# Minibinder mutants against a bacterial protein-glutamate methylesterase

The target is a bacterial protein-glutamate methylesterase.

Target sequence: MVYIARGGVHLRVVRRGDAVELVLDDGPLVHSVKPAVDVLFKSAAEVWGGRALAVVLTGMGVDGLDGCRLLATAGATIMVQDQDSSTVWGMPGAVARNGLADLVGPPEALASAISHRLLATLRPQVEASHVPHE

Starting binder sequence: QSISDDIKALIRILEKYPDAPDRAAIVQFNTEEDDEWYEEYLKKFKDTVVIPDPEGEAILIGSSYIYAER

The predicted pose of the binder on its target:
Amino acid sequence: MVYIARGGVHLRVVRRGDAVELVLDDGPLVHSVKPAVDVLFKSAAEVWGGRALAVVLTGMGVDGLDGCRLLATAGATIMVQDQDSSTVWGMPGAVARNGLADLVGPPEALASAISHRLLATLRPQVEASHVPHE
Amino acid sequence: QSISDDIKALIRILEKYPDAPDRAAIVQFNTEEDDEWYEEYLKKFKDTVVIPDPEGEAILIGSSYIYAER
């Protein structure tokens, strides 16, 4: 399931027993923006720890870096958009320059890597070749 | 290629896995321009949303369009 947040408010996740609540937070600016990626990513580190795959795409500034640091410390996988495909290689560049990115690539390479990781998690006994079949 | 196109392409690929109900992808971006094609999806967010904890990994995607729209 894909959940899409829009601008104007922060989004955070909160654990609610065996479920997770997606909470809108109309608090102050973070990194001079609202929403800030760090608000989502830091809350996700508290809820999921290393059970997360974080992707940072184009954006100006260093938003997302602190959250990626927490997620990576917990064992999460971090992926960032590469410079050539980014309109602004600020946010993904900061993550990459700090050695936190497990993969740096254009959106289609990131999507392919996400797909392969999902398939491995669902079917761990299927160690297929690197060549995809369509 | 615009930033909106990159995000839409990634979302379309993530949605190819409808049989992974224990997966949650949370996409956040910051833009000055509202993409009205998201409006039907955003109506779900006027109230708090509660989801099952994903069995595998939660997928988190963050971007900022405010300074990249140019």

Every structure here is a prediction, and every effect comes from comparing computed interfaces, with nothing measured.

## 1. D22E/K44L

D22E/K44L ranks worse than the starting design, which remains the template. Neither binder residue, Asp22 in a loop or Lys44 in helix 2, has a lasting contact with the target. The mutant cannot be placed reliably, so the contacts offer no explanation.

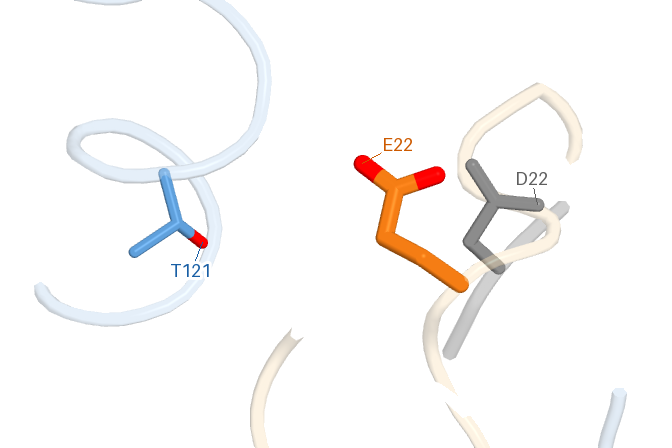
D22E near target Thr121, with the old side chain in gray, the new one in orange and target residues in blue. Each close-up shows one of several predicted models, with close polar atoms joined by dashes; a bond that most other predictions lack is treated as absent in the text.

## 2. Y17F/Y41K/T48S/E57I

Y17F/Y41K/T48S/E57I is predicted to strengthen binding and becomes the template. In binder strand 3, Ile57 gives up the glutamate's salt bridge to target Arg117 and lies against Ala52, Leu53 and Arg117, suggesting that a nonpolar side chain suits this spot. Phe17 keeps only Leu118 of the tyrosine's target partners, and Lys41 lets go of target Ile4. Ser48 trades contact with target Glu21 for a hydrogen bond to the Leu24 backbone. No single swap can take the credit.

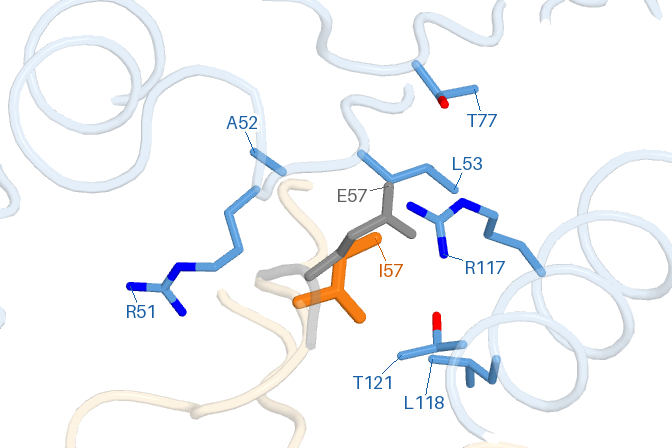
E57I among target Arg51, Ala52, Leu53, Arg117 and Leu118.

## 3. Q28E/D53Y/E55N/L60Q

Q28E/D53Y/E55N/L60Q ranks far worse, and no dependable binding mode emerges. In the template, binder Asp53 forms salt bridges with target Arg15 and Arg51, while Leu60 nestles against target Phe41, Ala44 and Trp48. Removing that charge and making that leucine polar could each be costly. The mutant also adds a charge at binder position 28, beside target Pro35 and Leu40, and removes one at 55, which only grazes Arg51.

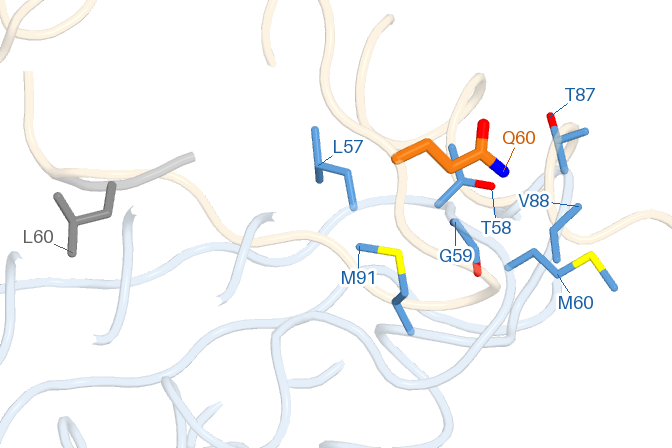
L60Q, overlaid on the template's pose, with target Leu57, Thr58, Met60 and Met91.

## 4. I3A

I3A leaves the ranking essentially unchanged and is not kept. Near the binder's N-terminus, Ile3 only brushes target Thr87, and alanine makes similarly faint contact with Thr58 and Thr87. The larger side chain apparently contributes little.

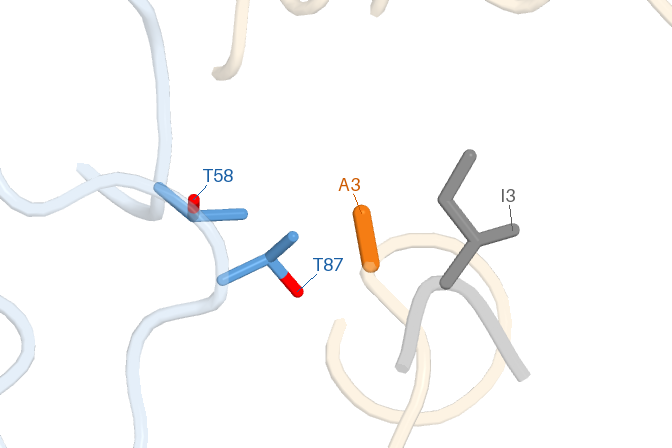
I3A beside target Thr58 and Thr87.

## 5. I13T/G62V

With I13T/G62V the design ranks better, and this mutant becomes the template. Binder Gly62, in strand 3, offers only backbone hydrogen bonds to target Val55 and Leu57. Valine preserves them and adds side-chain contact with target Val37, Phe41 and Val56. Thr13, in helix 1, meets target Ala111 just as isoleucine did. Filling a hydrophobic space with a strand-favoring residue is the likelier source of the gain, though the swaps are not separated.

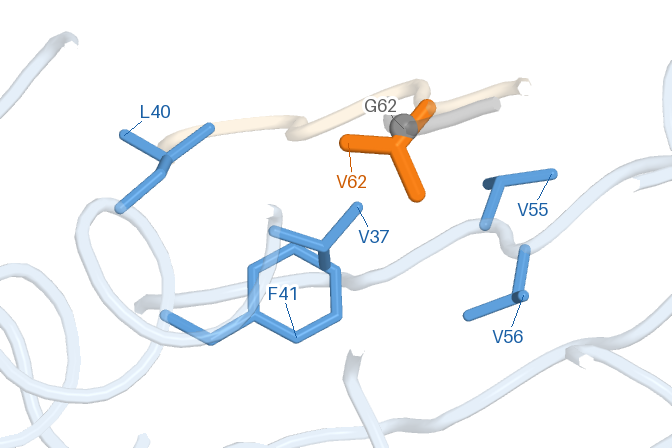
G62V facing target Val37, Leu40, Phe41, Val55 and Val56.

## 6. F17Y/Q28Y

F17Y/Q28Y is predicted to weaken binding, so the template stands. Tyr17 touches the same target residues that Phe17 now does: Ser115, Leu118 and Leu119. The clearer change is in binder strand 1, where Gln28 rests on target Pro35 and Leu40 but tyrosine merely skims Ile4 and Ala5. Binder Tyr38 also loses its hold on Ile4 and Ala5, so the new ring may fit poorly here.

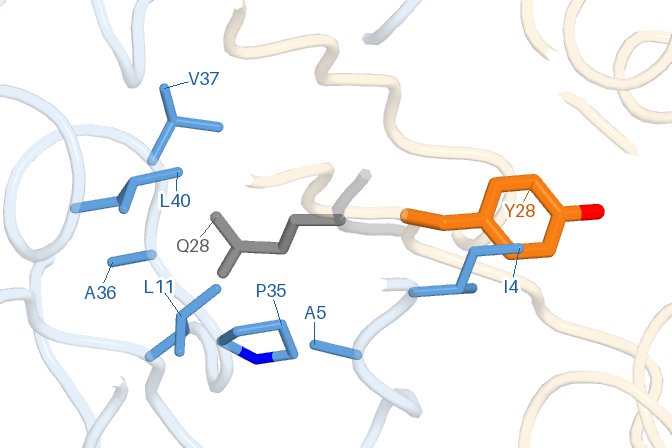
Q28Y with target Ile4, Ala5, Pro35 and Leu40.

## 7. R23I/V62G

The R23I/V62G mutant ranks worse and is set aside. Binder Ile23 sits more firmly on target Leu118 and Leu122 than the arginine does. Gly62, however, keeps only its backbone hydrogen bonds, giving up target Val37, Phe41 and Val56. Together with mutant 5, this points to the value of the valine side chain, although a cost from R23I cannot be excluded.

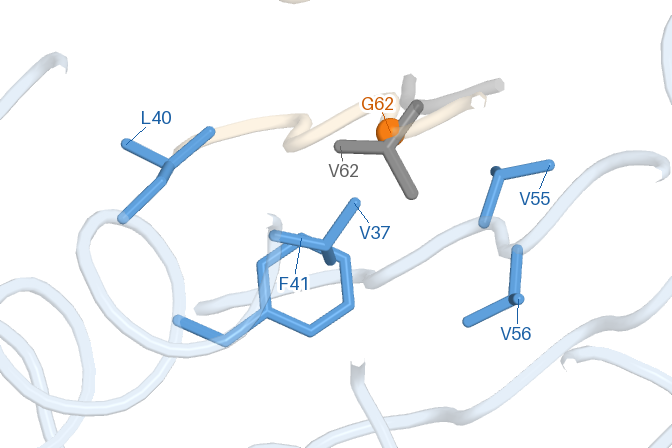
V62G beside target Val37, Phe41 and Val56.

## 8. I59V

I59V makes no appreciable difference to predicted binding, and the template keeps isoleucine. This strand 3 residue contacts target Leu53 and Leu118, whereas valine contacts Leu53 and Ile114. Both are branched and nonpolar, and the patch seems to accept either.

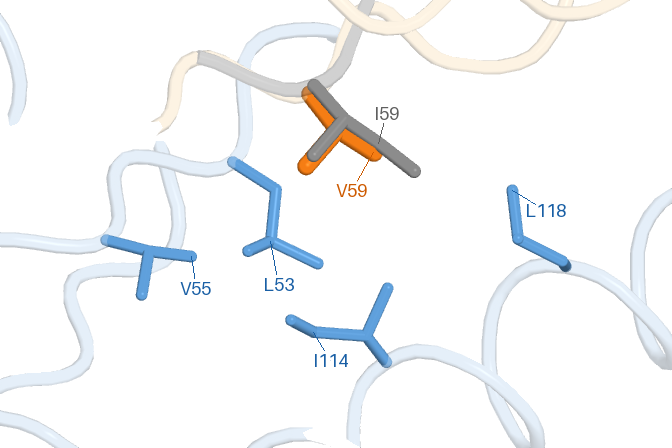
I59V among target Leu53, Val55, Ile114 and Leu118.

## 9. D6W/L10F

D6W/L10F ranks worse than the template and is dropped. Both swaps put aromatic rings on binder helix 1. Trp6 lies against target Pro107, as the aspartate already does, and Phe10 moves from the leucine's partner, target Ala111, to Ile114. The extra bulk seems to rearrange contacts more than extend them, and binder Tyr38 loses its hydrogen bond to the target Ala5 backbone.

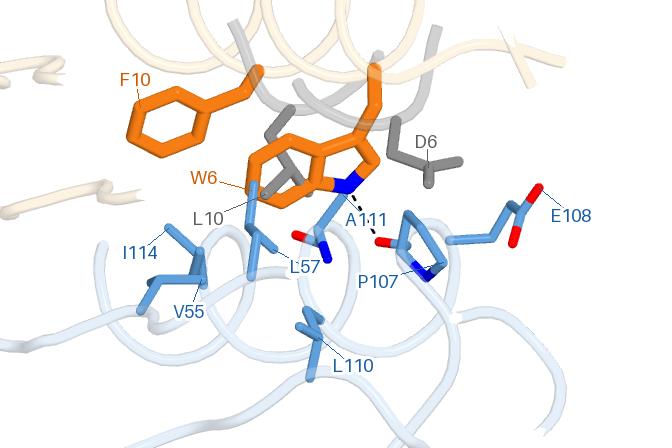
L10F and D6W with target Pro107, Ala111 and Ile114.

## 10. I11W/A24Y/I51W/E55G

For I11W/A24Y/I51W/E55G, the prediction is weaker binding, and the template is unchanged. The new rings crowd around the target's N-terminal end: Trp11 reaches Val2 and Ile4, Tyr24 reaches Met1 and Trp48, and Trp51 adds Met1 and Val2 while losing side-chain contact with Val20. Gly55 stays marginal to target Arg51. Elsewhere, binder Ile7 leaves target Leu57 and binder Phe45 leaves Ala5 and Leu22, so the added bulk may come at the expense of existing packing.

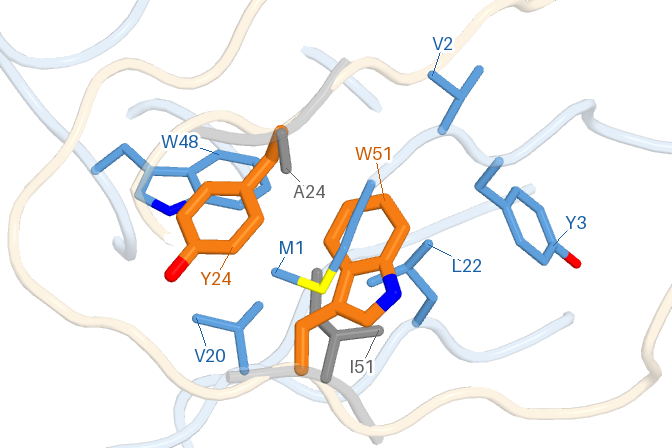
I51W and A24Y with target Met1, Val2, Tyr3, Val20, Leu22 and Trp48.

## 11. L42V

On its own, L42V is predicted to strengthen binding, and it is carried forward in the template. In binder helix 2, Leu42 leans on target Arg6, while valine touches both Arg6 and Ile4. The binder Lys46 backbone also gains a hydrogen bond to Arg6, and binder Ile26 regains target Leu40. The shorter side chain may let this region settle more snugly.

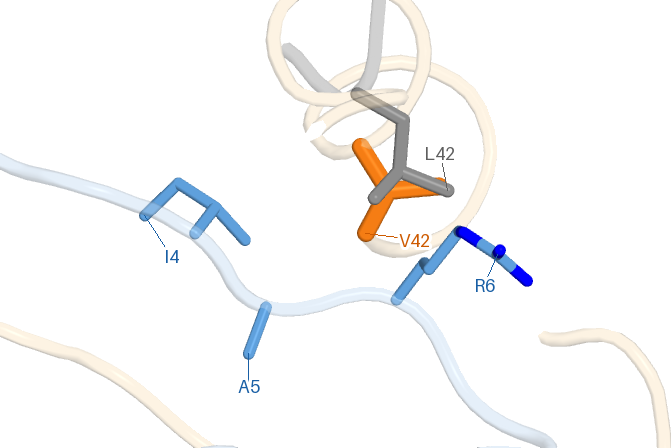
L42V next to target Ile4, Ala5 and Arg6.

## 12. L10Y/R23K/A25D/F45W

L10Y/R23K/A25D/F45W ranks far worse and goes no further. Binder Trp45 abandons the phenylalanine's partners, target Tyr3 and Ile4, for Ala5, Leu22 and Leu24. Tyr10 exchanges target Pro107 for Leu57, and Lys23 settles on target Leu118. Asp25 retains the backbone pairing with target Met1 and Tyr3 but brings a charge up against nonpolar Val2. That charge and the larger rings are plausible liabilities, but their effects cannot be disentangled.

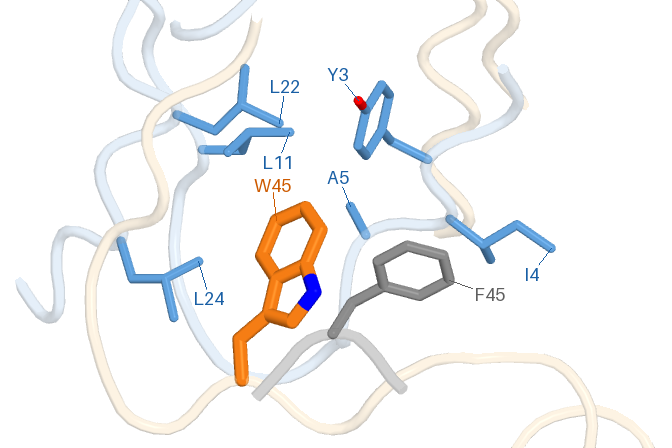
F45W, with the old binder overlaid on the new pose, among target Tyr3, Ile4, Ala5, Leu22 and Leu24.

## 13. D47E/R70Q

D47E/R70Q is predicted to weaken binding and is not adopted. Binder position 47 only grazes target Leu24 with either acidic side chain, and position 70 has no persistent target contact before or after. Some distant packing shifts, including the loss of binder Ile26 from target Leu40, but the local contacts do not explain the result.

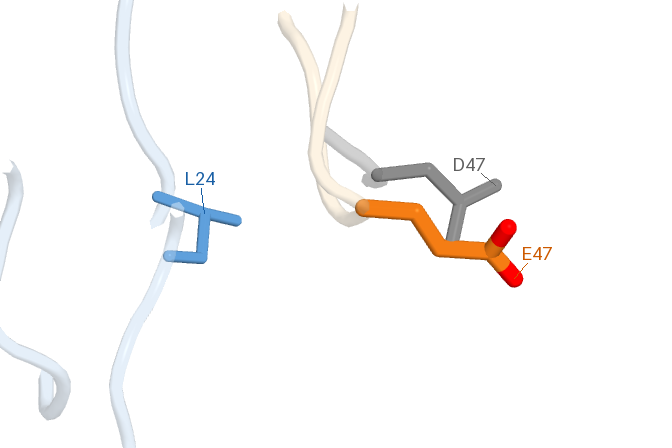
D47E near target Leu24.

## 14. D6L/Q28V/V49L/S63T

The D6L/Q28V/V49L/S63T mutant ranks worse, so the template holds. The binder shifts on the target. Val28 leaves target Pro35 and Leu40 and pairs with the backbone of Tyr3 and Ala5, the role that binder Val27 has in the template, suggesting a slipped strand register. Leu6 moves from target Pro107 to Leu57 and Ala111. Leu49 and Thr63 keep their hydrogen bonds but lose packing against target Leu22 and Leu57, respectively.

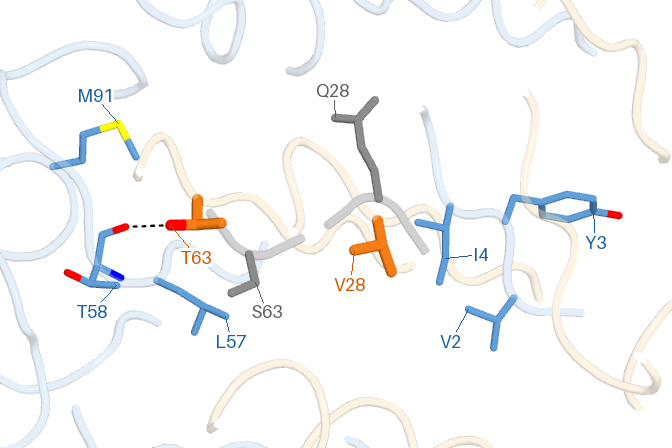
Q28V and S63T, with the old binder overlaid on the new pose, beside target Val2, Tyr3, Ile4, Leu57 and Thr58.

## 15. Q1R/F17Y/V50I/E55D

Q1R/F17Y/V50I/E55D is predicted to weaken binding greatly and is discarded. Binder Tyr17 keeps the phenylalanine's contacts and even adds a hydrogen bond to target Ser115. Ile50 still lies on target Glu21, and Arg1 and Asp55 remain peripheral. Binder Phe45 does lose target Tyr3 and Ile4, and Ser48 redirects its hydrogen bond from target Leu24 to Glu21, but little at the swapped positions accounts for so large a drop.

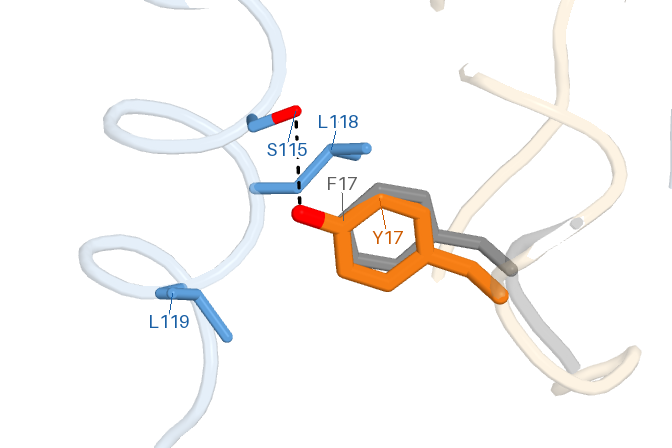
F17Y against target Ser115, Leu118 and Leu119.

## 16. P18A/A25S

P18A/A25S ranks about level with the template, which is retained. Binder Ala18 gains packing and a backbone hydrogen bond with target Met1, while neighboring Asp19 loses its own hydrogen bond to Met1, perhaps an even trade. Ser25 reproduces the alanine's pairing with target Met1 and Tyr3 and its contact with Val2, so a small uncharged residue seems sufficient.

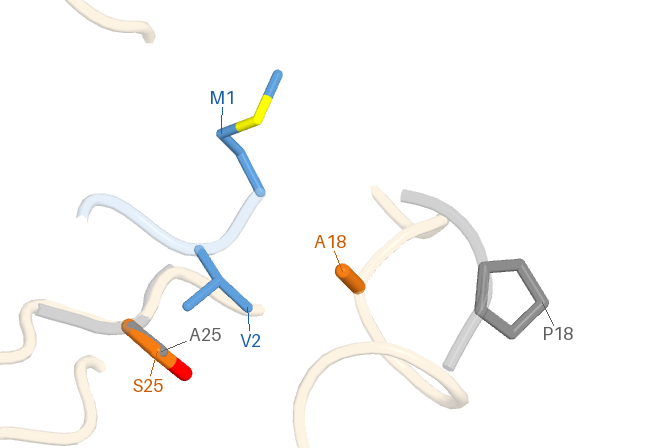
A25S and P18A beside target Met1 and Val2.

## 17. K41N

K41N ranks worse and is not kept. In the current template, Lys41 of binder helix 2 rests against target Ile4, probably through its long aliphatic stem. The shorter, polar asparagine hardly reaches Ile4, and binder Phe45 loses that residue too. The loss of nonpolar cover, or of the positive charge, could be responsible.

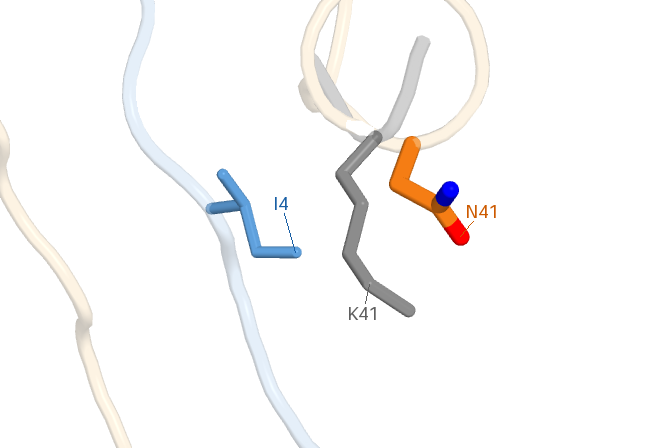
K41N next to target Ile4.

## The final design

The best design is mutant 11, which carries I13T/Y17F/Y41K/L42V/T48S/E57I/G62V. It ranks far better than the start, and its interface is predicted with confidence.

Final binder sequence: QSISDDIKALIRTLEKFPDAPDRAAIVQFNTEEDDEWYEEKVKKFKDSVVIPDPEGIAILIVSSYIYAER

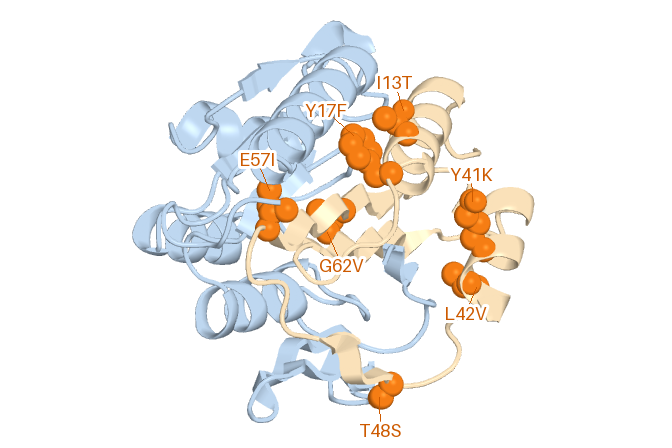
The final complex, with the target in pale blue, the binder in pale orange and side chains that differ from the start as orange spheres.

## What this target wants

The predictions favor a binder that pairs three strands with the target's backbone. Binder Ala25 and Val27 pair with target Met1, Tyr3 and Ala5; Val49 and Ile51 with Leu22 and Val20; and Ala58, Leu60, Val62 and Ser64 with the stretch from Arg51 to Thr58.

Along these strands, the favored side chains are mostly aliphatic. Binder Leu60 and Val62 cover the hydrophobic surface around target Phe41, Ile26 meets Leu22, Leu40 and Trp48, and Ile57 lies on Leu53. Position 59 takes isoleucine or valine, and position 25 appears to accept alanine or serine. The best designs also keep Gln28 against target Pro35 and Leu40, and acidic Asp53 between Arg15 and Arg51.

Around target Ile4 and Arg6, single swaps favor valine over leucine at binder position 42 and lysine over asparagine at 41, with Phe45 alongside. Binder Leu10 and Phe17 cover the target helix running from Pro107 to Leu119.

The predictions lean against glycine at 62, aromatic bulk at 6, 10, 28 or 51, tryptophan at 45, a charge at 25, and losing the acid at 53 or the nonpolar side chain at 60. These warnings all come from combined swaps, so each is tentative. Added contacts alone are a poor guide, as several mutants gain them and still rank worse.